# Designing a minibinder against the thioesterase PaaI

This site on the bacterial acyl-coenzyme A thioesterase PaaI poses a mixed chemical problem. Small hydrophobic patches lie among glycine-containing loops, accessible backbone groups and positively charged side chains. A helical binder of 79 residues has to cover the greasy parts while finding partners for the polar ones.

Target sequence: MKDPFMAHLGFAVLHLAPGEAVVAGEVGEAHLNLHGTAHGGFLYALADSAFALASNSRGPAVALSCRMDYFRPLALGARVEARAKEVNLSRRTATYEVEVVAEGKKVALFIGTVFRLGGEAA

Starting binder: SFADRVEKVDLRIELIYYFRKLAIVLMENGEDDEKIEELREEYESIMEAAEDDDDISAEELKAFVKEFKEMWEEAKARN

Co-folded model of the target and the binder:
Amino acid sequence: MKDPFMAHLGFAVLHLAPGEAVVAGEVGEAHLNLHGTAHGGFLYALADSAFALASNSRGPAVALSCRMDYFRPLALGARVEARAKEVNLSRRTATYEVEVVAEGKKVALFIGTVFRLGGEAA
Amino acid sequence: SFADRVEKVDLRIELIYYFRKLAIVLMENGEDDEKIEELREEYESIMEAAEDDDDISAEELKAFVKEFKEMWEEAKARN
Repeated sequence: MKDPFMAHLGFAVLHLAPGEAVVAGEVGEAHLNLHGTAHGGFLYALADSAFALASNSRGPAVALSCRMDYFRPLALGARVEARAKEVNLSRRTATYEVEVVAEGKKVALFIGTVFRLGGEAA
Repeated sequence: SFADRVEKVDLRIELIYYFRKLAIVLMENGEDDEKIEELREEYESIMEAAEDDDDISAEELKAFVKEFKEMWEEAKARN
């Protein structure tokens, strides 16, 4: 893995296919908030990494908008996955749903839309 | 082999990143969308070969990654 931010956070790519990606991480000491659970920014980075891989697997794209809802806290040592799938693909944009899952439970949901570079003007 | 498949995934990730970097620099340099679209056609062919039917070796995929990296370095030097 060559992305320095993903490498810094310890992320691993488990799956990559057109419009799909799964990225895994583990909650370490450096990833905790003041309450001792996974920082929302850590989970956001995990989801964003899967989103970036899934969307750019279709060619170069840049984020237009992203939103994340958090449902559950995660403790130190939790193993977590972000599972991105393509829910819409058009010439200029594409939208991805990213489920963040730990121990079989959904802990967050991320929705992101990209602008696809090099596409024809509508 | 398993080791070959892992290497190919890593190489595809590198190709994703270098093509994205190249596209951004080309746009900054004033290149039009047609150039990026030509590269996308080549890129899609490579990614399909690497994923679907195992038609491309890790060495061949590495050569494509190097090509896109060199294009990015050249485009960046002109910026």

Every structure and every effect on binding here is computed by a model, and none is measured.

At the start, binder helix 1 runs from the target's V13 and L16 toward its P60 and L117, while helix 2 meets the target around N56 to G59 and R116 to G118. Each candidate is made from the best design so far, called the parent, and compared with it. Mutations always refer to the binder.

## Helix 2 and the loop beyond it

What does reversing a loop charge with D54R do? The binder's D54 has no stable contact with the target.

Result: The candidate is predicted to bind more weakly and is set aside. The model cannot place it reliably on the target, and the old contacts offer no explanation.

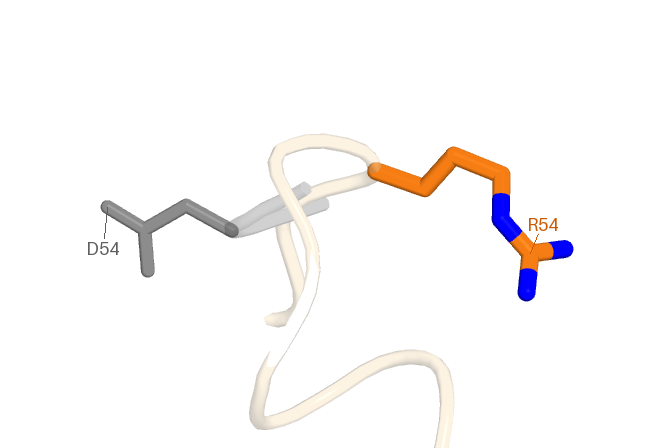
D54R is overlaid on the parent's pose, with the old side chain gray and the new one orange; target residues, blue in these close-ups, are too distant to appear here. The close-ups each come from a single predicted structure, whose polar contacts are dashed; the text follows the consensus of the predictions, so the two can differ.

How does R40Q fare? In helix 2, R40 hydrogen-bonds to the backbone of target R58 and L117, but also sits near the like charge of target R116.

Result: R40Q is expected to reduce affinity, and no dependable pose emerges. Glutamine removes the charge repulsion, but it is shorter and probably cannot bridge the same backbone groups.

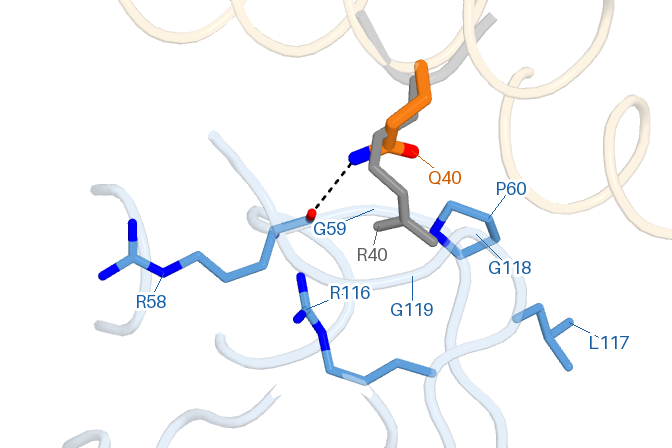
R40Q is shown with target R58, R116 and L117.

What about R40E? This gives the residue that bonds to target R58 and L117 a charge opposite to that of nearby target R116.

Result: This mutation is predicted to diminish binding, again with an uncertain pose. Glutamate cannot donate hydrogen bonds to backbone carbonyls, which suggests that those bonds matter more than a matching charge.

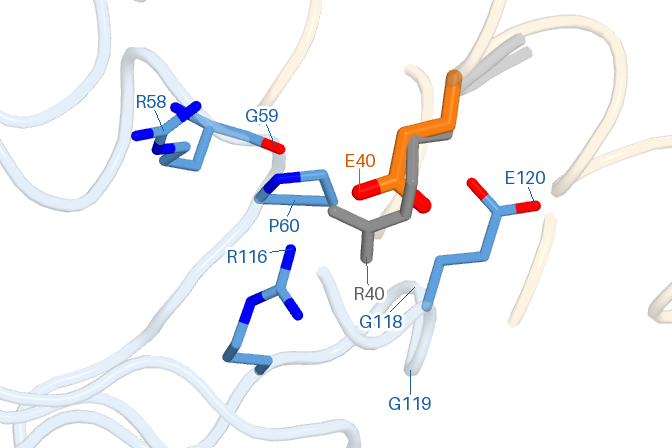
R40E is shown with target R58, R116 and G118.

What happens with R40Q+Y43E? Besides R40 and its backbone bonds, this replaces Y43, which hydrogen-bonds to the backbone of target N56 and rests against target S57 and G59.

Result: The pair is predicted to bind far more weakly, with no reliable placement. The drop exceeds that of R40Q alone, so losing the tyrosine's ring and hydroxyl likely adds to the damage. The starting design remains the parent.

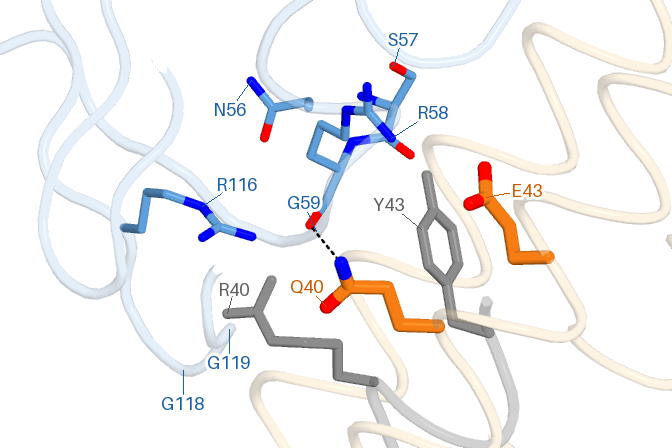
R40Q+Y43E is shown with target N56, S57, R58, G59 and R116.

## The helices along the target's loops and strands

What does I24H do at the edge of the interface? In helix 1, I24 only grazes target V62 and L117.

Result: I24H is predicted to boost binding, and the candidate becomes the parent. H24 merely brushes target V62, so its own contacts do not explain the gain. Elsewhere, binder Y43 and E44 now lie against target R58, and E44 forms a salt bridge with target R116, while binder R40 loses its bond to the R58 backbone. The benefit may come from a small shift in how helix 2 sits.

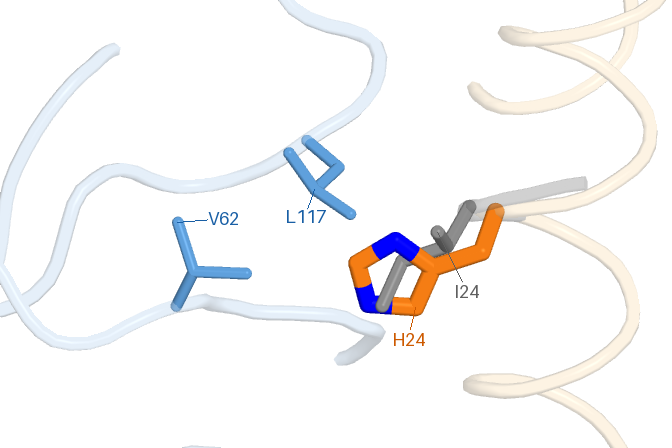
I24H is shown with target V62 and L117.

How does Y18F+R20V compare? Y18 has no lasting target contact, and in this parent R20 lightly touches target N56, P60 and A61.

Result: A large reduction in affinity is expected, and the pose is unresolved. Valine lacks arginine's reach and hydrogen-bond donors, and it suits helices less well. That is a plausible cause, but the two mutations cannot be separated here.

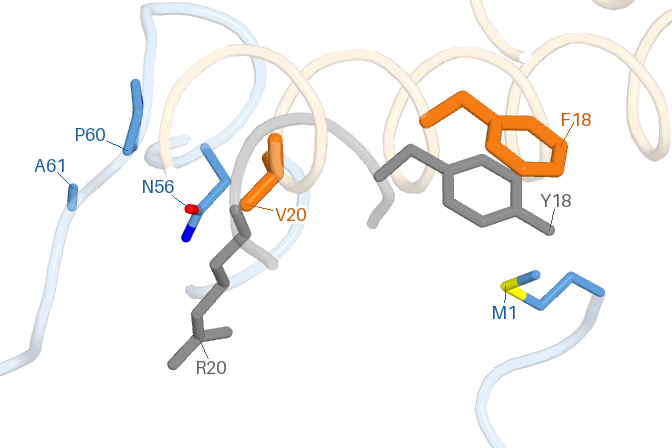
Y18F+R20V is shown with target M1, N56, P60 and A61.

What follows from E14F+K21A? Both remove charges from helix 1, where E14 leans on target M1 and K21 makes no consistent contact.

Result: This candidate is predicted to bind much more weakly, and the model finds no convincing position for it. A bulky ring may fit poorly beside the target's N-terminus, or the lysine may support the binder's fold; neither mutation can be singled out.

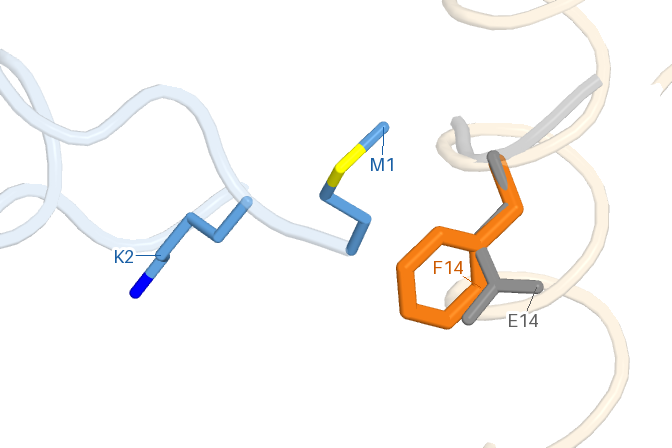
E14F is overlaid on the parent's pose beside target M1 and K2.

What is the effect of D33A+Y43Q in helix 2? D33 touches target G118, while Y43 bonds to the backbone of target N56 and covers target R58 and G59.

Result: The combination is predicted to diminish binding sharply and gives no trustworthy pose. Glutamine cannot supply tyrosine's flat surface. That reading agrees with the earlier Y43E candidate, although D33A may contribute too.

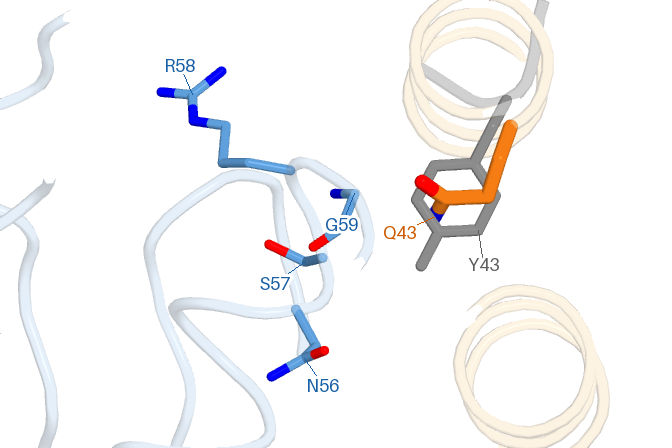
Y43Q is overlaid on the parent's pose with target N56, S57, R58 and G59.

How does the site respond to F19N? The ring of F19, in helix 1, lies over target G59 and P60.

Result: F19N is expected to reduce affinity greatly, leaving the pose in doubt. Glycine and proline offer a surface well suited to an aromatic ring, and a small polar amide probably leaves it uncovered.

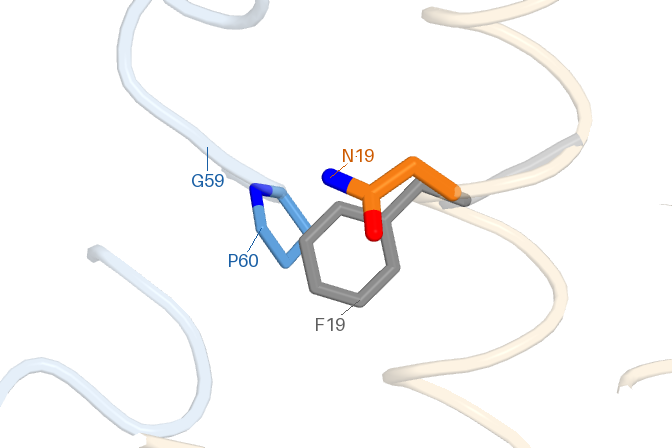
F19N is shown with target G59 and P60.

What does I13Y bring? In helix 1, I13 nestles against the hydrophobic target residues V13 and L53.

Result: The candidate is predicted to bind far more weakly, with no settled pose. Tyrosine is probably too long, rigid and polar at its tip for this patch. The I24H design stays the parent.

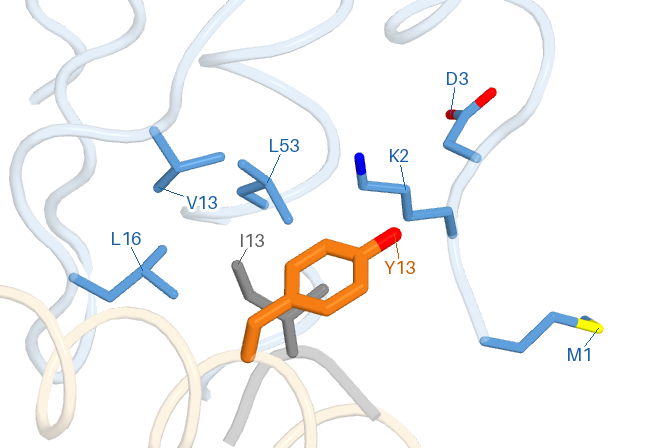
I13Y is shown with target V13, L16 and L53.

What about V9I, one helical turn earlier? V9 makes only glancing contact with target V13 and L16.

Result: V9I is predicted to bind more tightly and is carried forward alongside I24H. I9 now sits firmly against target V13. Its extra carbon likely closes a small gap while keeping a branched, nonpolar shape.

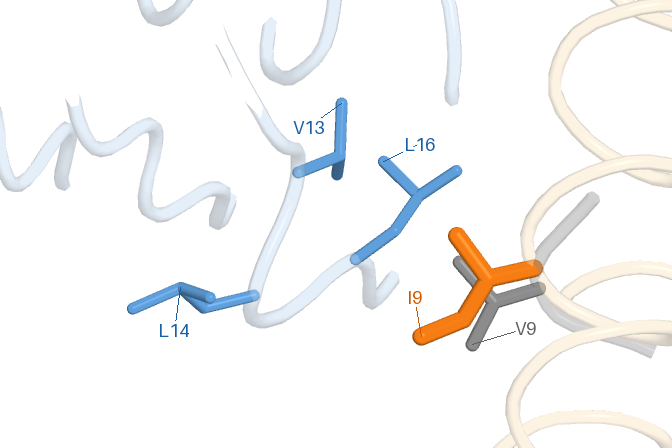
V9I is shown with target V13, L14 and L16.

How does Y18F+F19A fare? In this parent, Y18 rests on target M1, and F19 still covers target G59 and P60.

Result: A steep loss of binding is predicted. F18 holds no regular contact, and A19 scarcely reaches target P60. Together with F19N, this suggests that position 19 needs a large nonpolar surface, though Y18F is never tested alone.

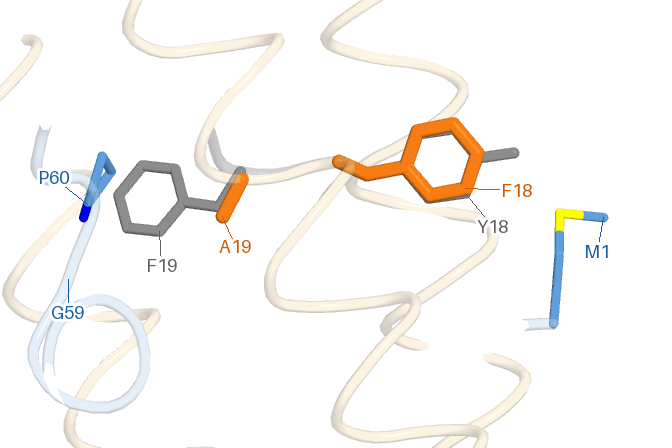
Y18F+F19A is shown with target M1, G59 and P60.

## The rim and the polar contacts

What does lengthening an acid with D33E do? Here D33 lies near target E120, which is also negative.

Result: Predicted binding is essentially unchanged, so the parent is kept. E33 touches target E120 but retains the like charge, and binder Y17 loses its hydrogen bond and packing with target D3. Either acid seems acceptable at this edge.

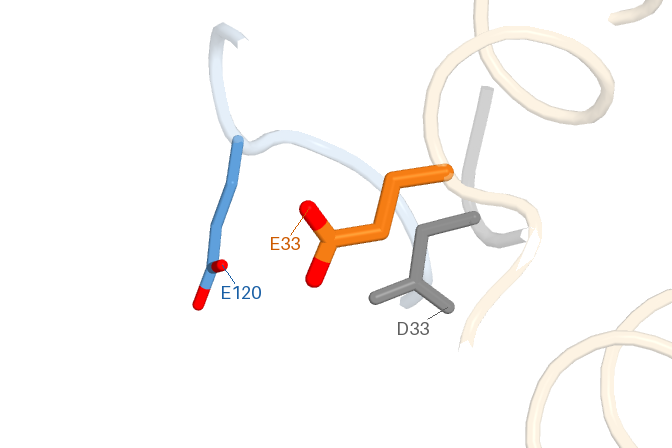
D33E is shown with target E120.

What comes of F2E+V6Q near the start of helix 1? Neither of these hydrophobic residues has a persistent target contact.

Result: The pair is expected to enhance affinity and joins V9I and I24H in the parent. Q6 hydrogen-bonds to the backbone of target V13, while E2 stays out of contact. Binder I16 loses its contact with target L16, and binder Y17 lets go of target D3. The new bond may explain the gain, but an acid near the helix's N-terminus can also stabilize it, so the credit stays with the pair.

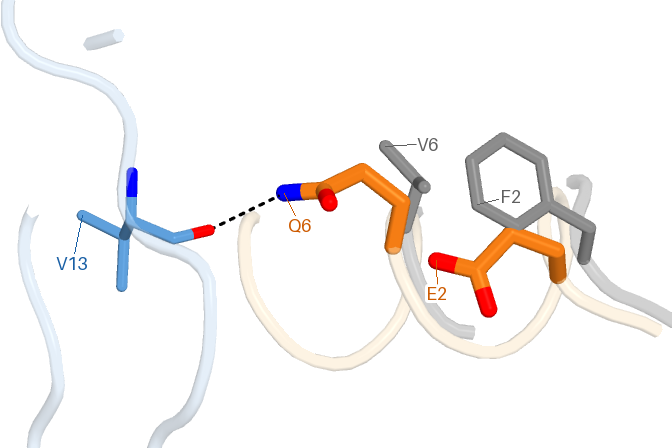
F2E+V6Q is shown with target V13.

What does R20N change? In this parent, R20 hydrogen-bonds to the backbone of target A61.

Result: Weaker binding is predicted, and the mutation is dropped. N20 bonds to both the side chain and backbone of target N56 and touches target G59 and P60. Binder I9, I16 and M27 gain contacts with target L14, L16 and G118, respectively, while binder I13, F19 and I36 lose theirs with target L53, P60 and G118. The shorter side chain seems to trade the A61 bond and useful packing for a less favorable fit, so new hydrogen bonds do not guarantee a gain.

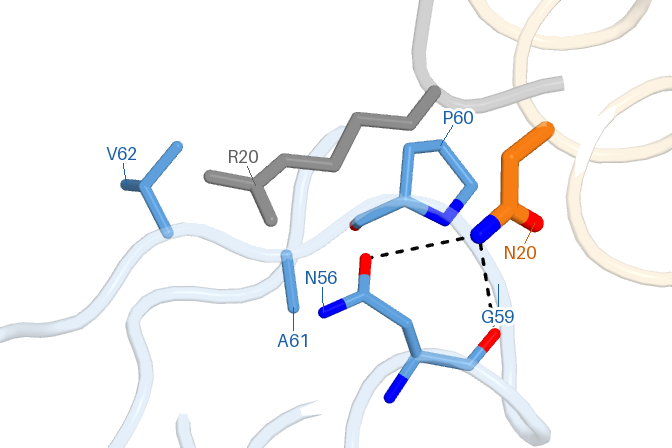
R20N is shown with target N56, G59, P60 and A61.

How does D33E+R40M compare? D33 now touches target G118, and R40 bonds to the backbone of target R58 and L117, close to target R116.

Result: This candidate is predicted to bind more weakly. M40 lies against target P60, E33 has no stable partner, and binder I36 loses target G118. Since D33E made little difference in an earlier parent, R40M is the likelier cause. Like glutamine and glutamate, methionine apparently cannot replace arginine's backbone bonds.

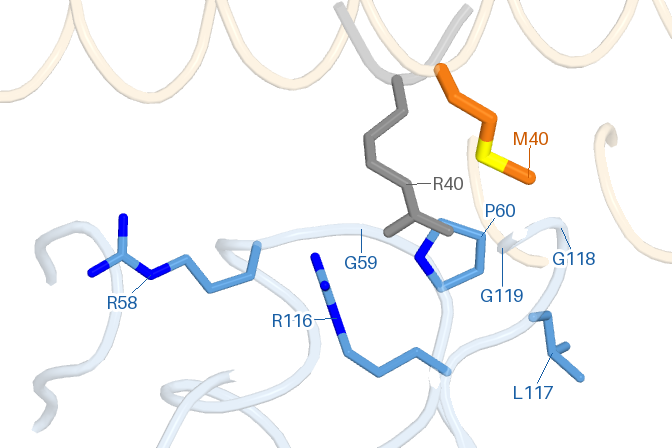
R40M is shown with target R58, P60, R116 and L117.

What does E14S do beside the target's N-terminus? In this parent, E14 just skims target K2.

Result: Affinity is expected to stay about the same, and the parent is retained. S14 hydrogen-bonds to the backbone of target M1, but a bond to a presumably mobile chain end may be worth little.

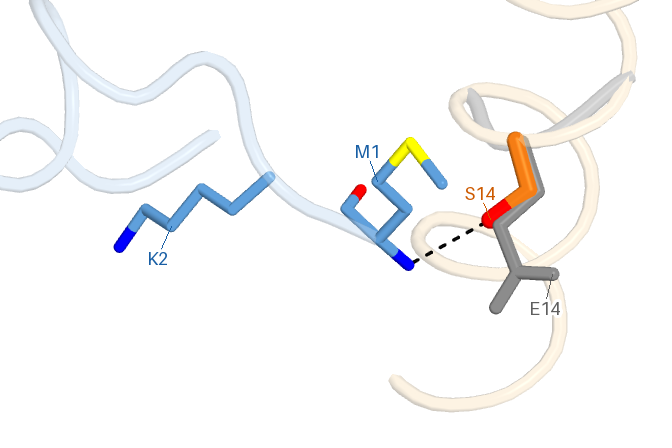
E14S is shown with target M1 and K2.

## What this target wants from a binder

The best design carries F2E+V6Q+V9I+I24H. It is predicted to bind far more tightly than the starting design, and the model is confident in its interface.

Final binder: SEADRQEKIDLRIELIYYFRKLAHVLMENGEDDEKIEELREEYESIMEAAEDDDDISAEELKAFVKEFKEMWEEAKARN

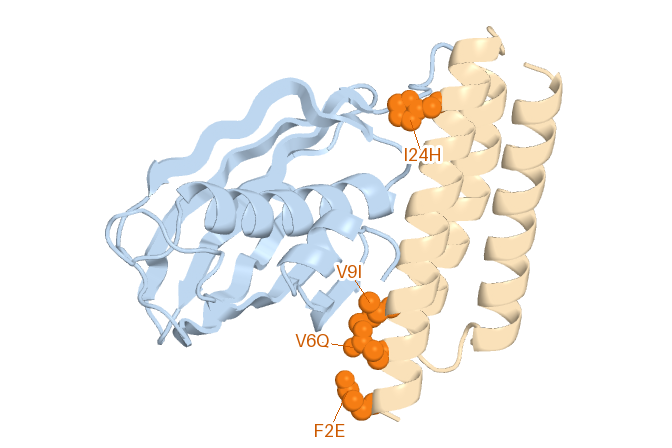
The whole final complex is shown with the target pale blue, the binder pale orange and the side chains that differ from the start as orange spheres.

The predictions favor closely fitted nonpolar side chains along helix 1: isoleucine at binder position 9 against target V13, isoleucine at 13 against target V13 and L53, and phenylalanine at 19 over target P60. They also favor histidine at 24, for reasons that seem indirect.

Around that core, the modelled interface relies on side chains that reach the target's backbone. Binder R20 bonds to target A61, binder R40 to target R58 and L117, and binder Y43 to target N56, with its ring covering target R58 and G59. Binder Q6, favored together with E2, bonds to target V13, and binder E44 pairs with target R116. Binder R5 and R12 add bonds to the backbone of target L14 and L16, although neither is varied.

Positions 14 and 33 appear to accept modest polar substitutions. The predictions argue against a bulky ring at 13, small residues at 19, shorter side chains at 20, polar replacements for the ring at 43 and arginine at 54. They also favor keeping R40 despite the like charge beside it, since every replacement tried there comes with weaker predicted binding.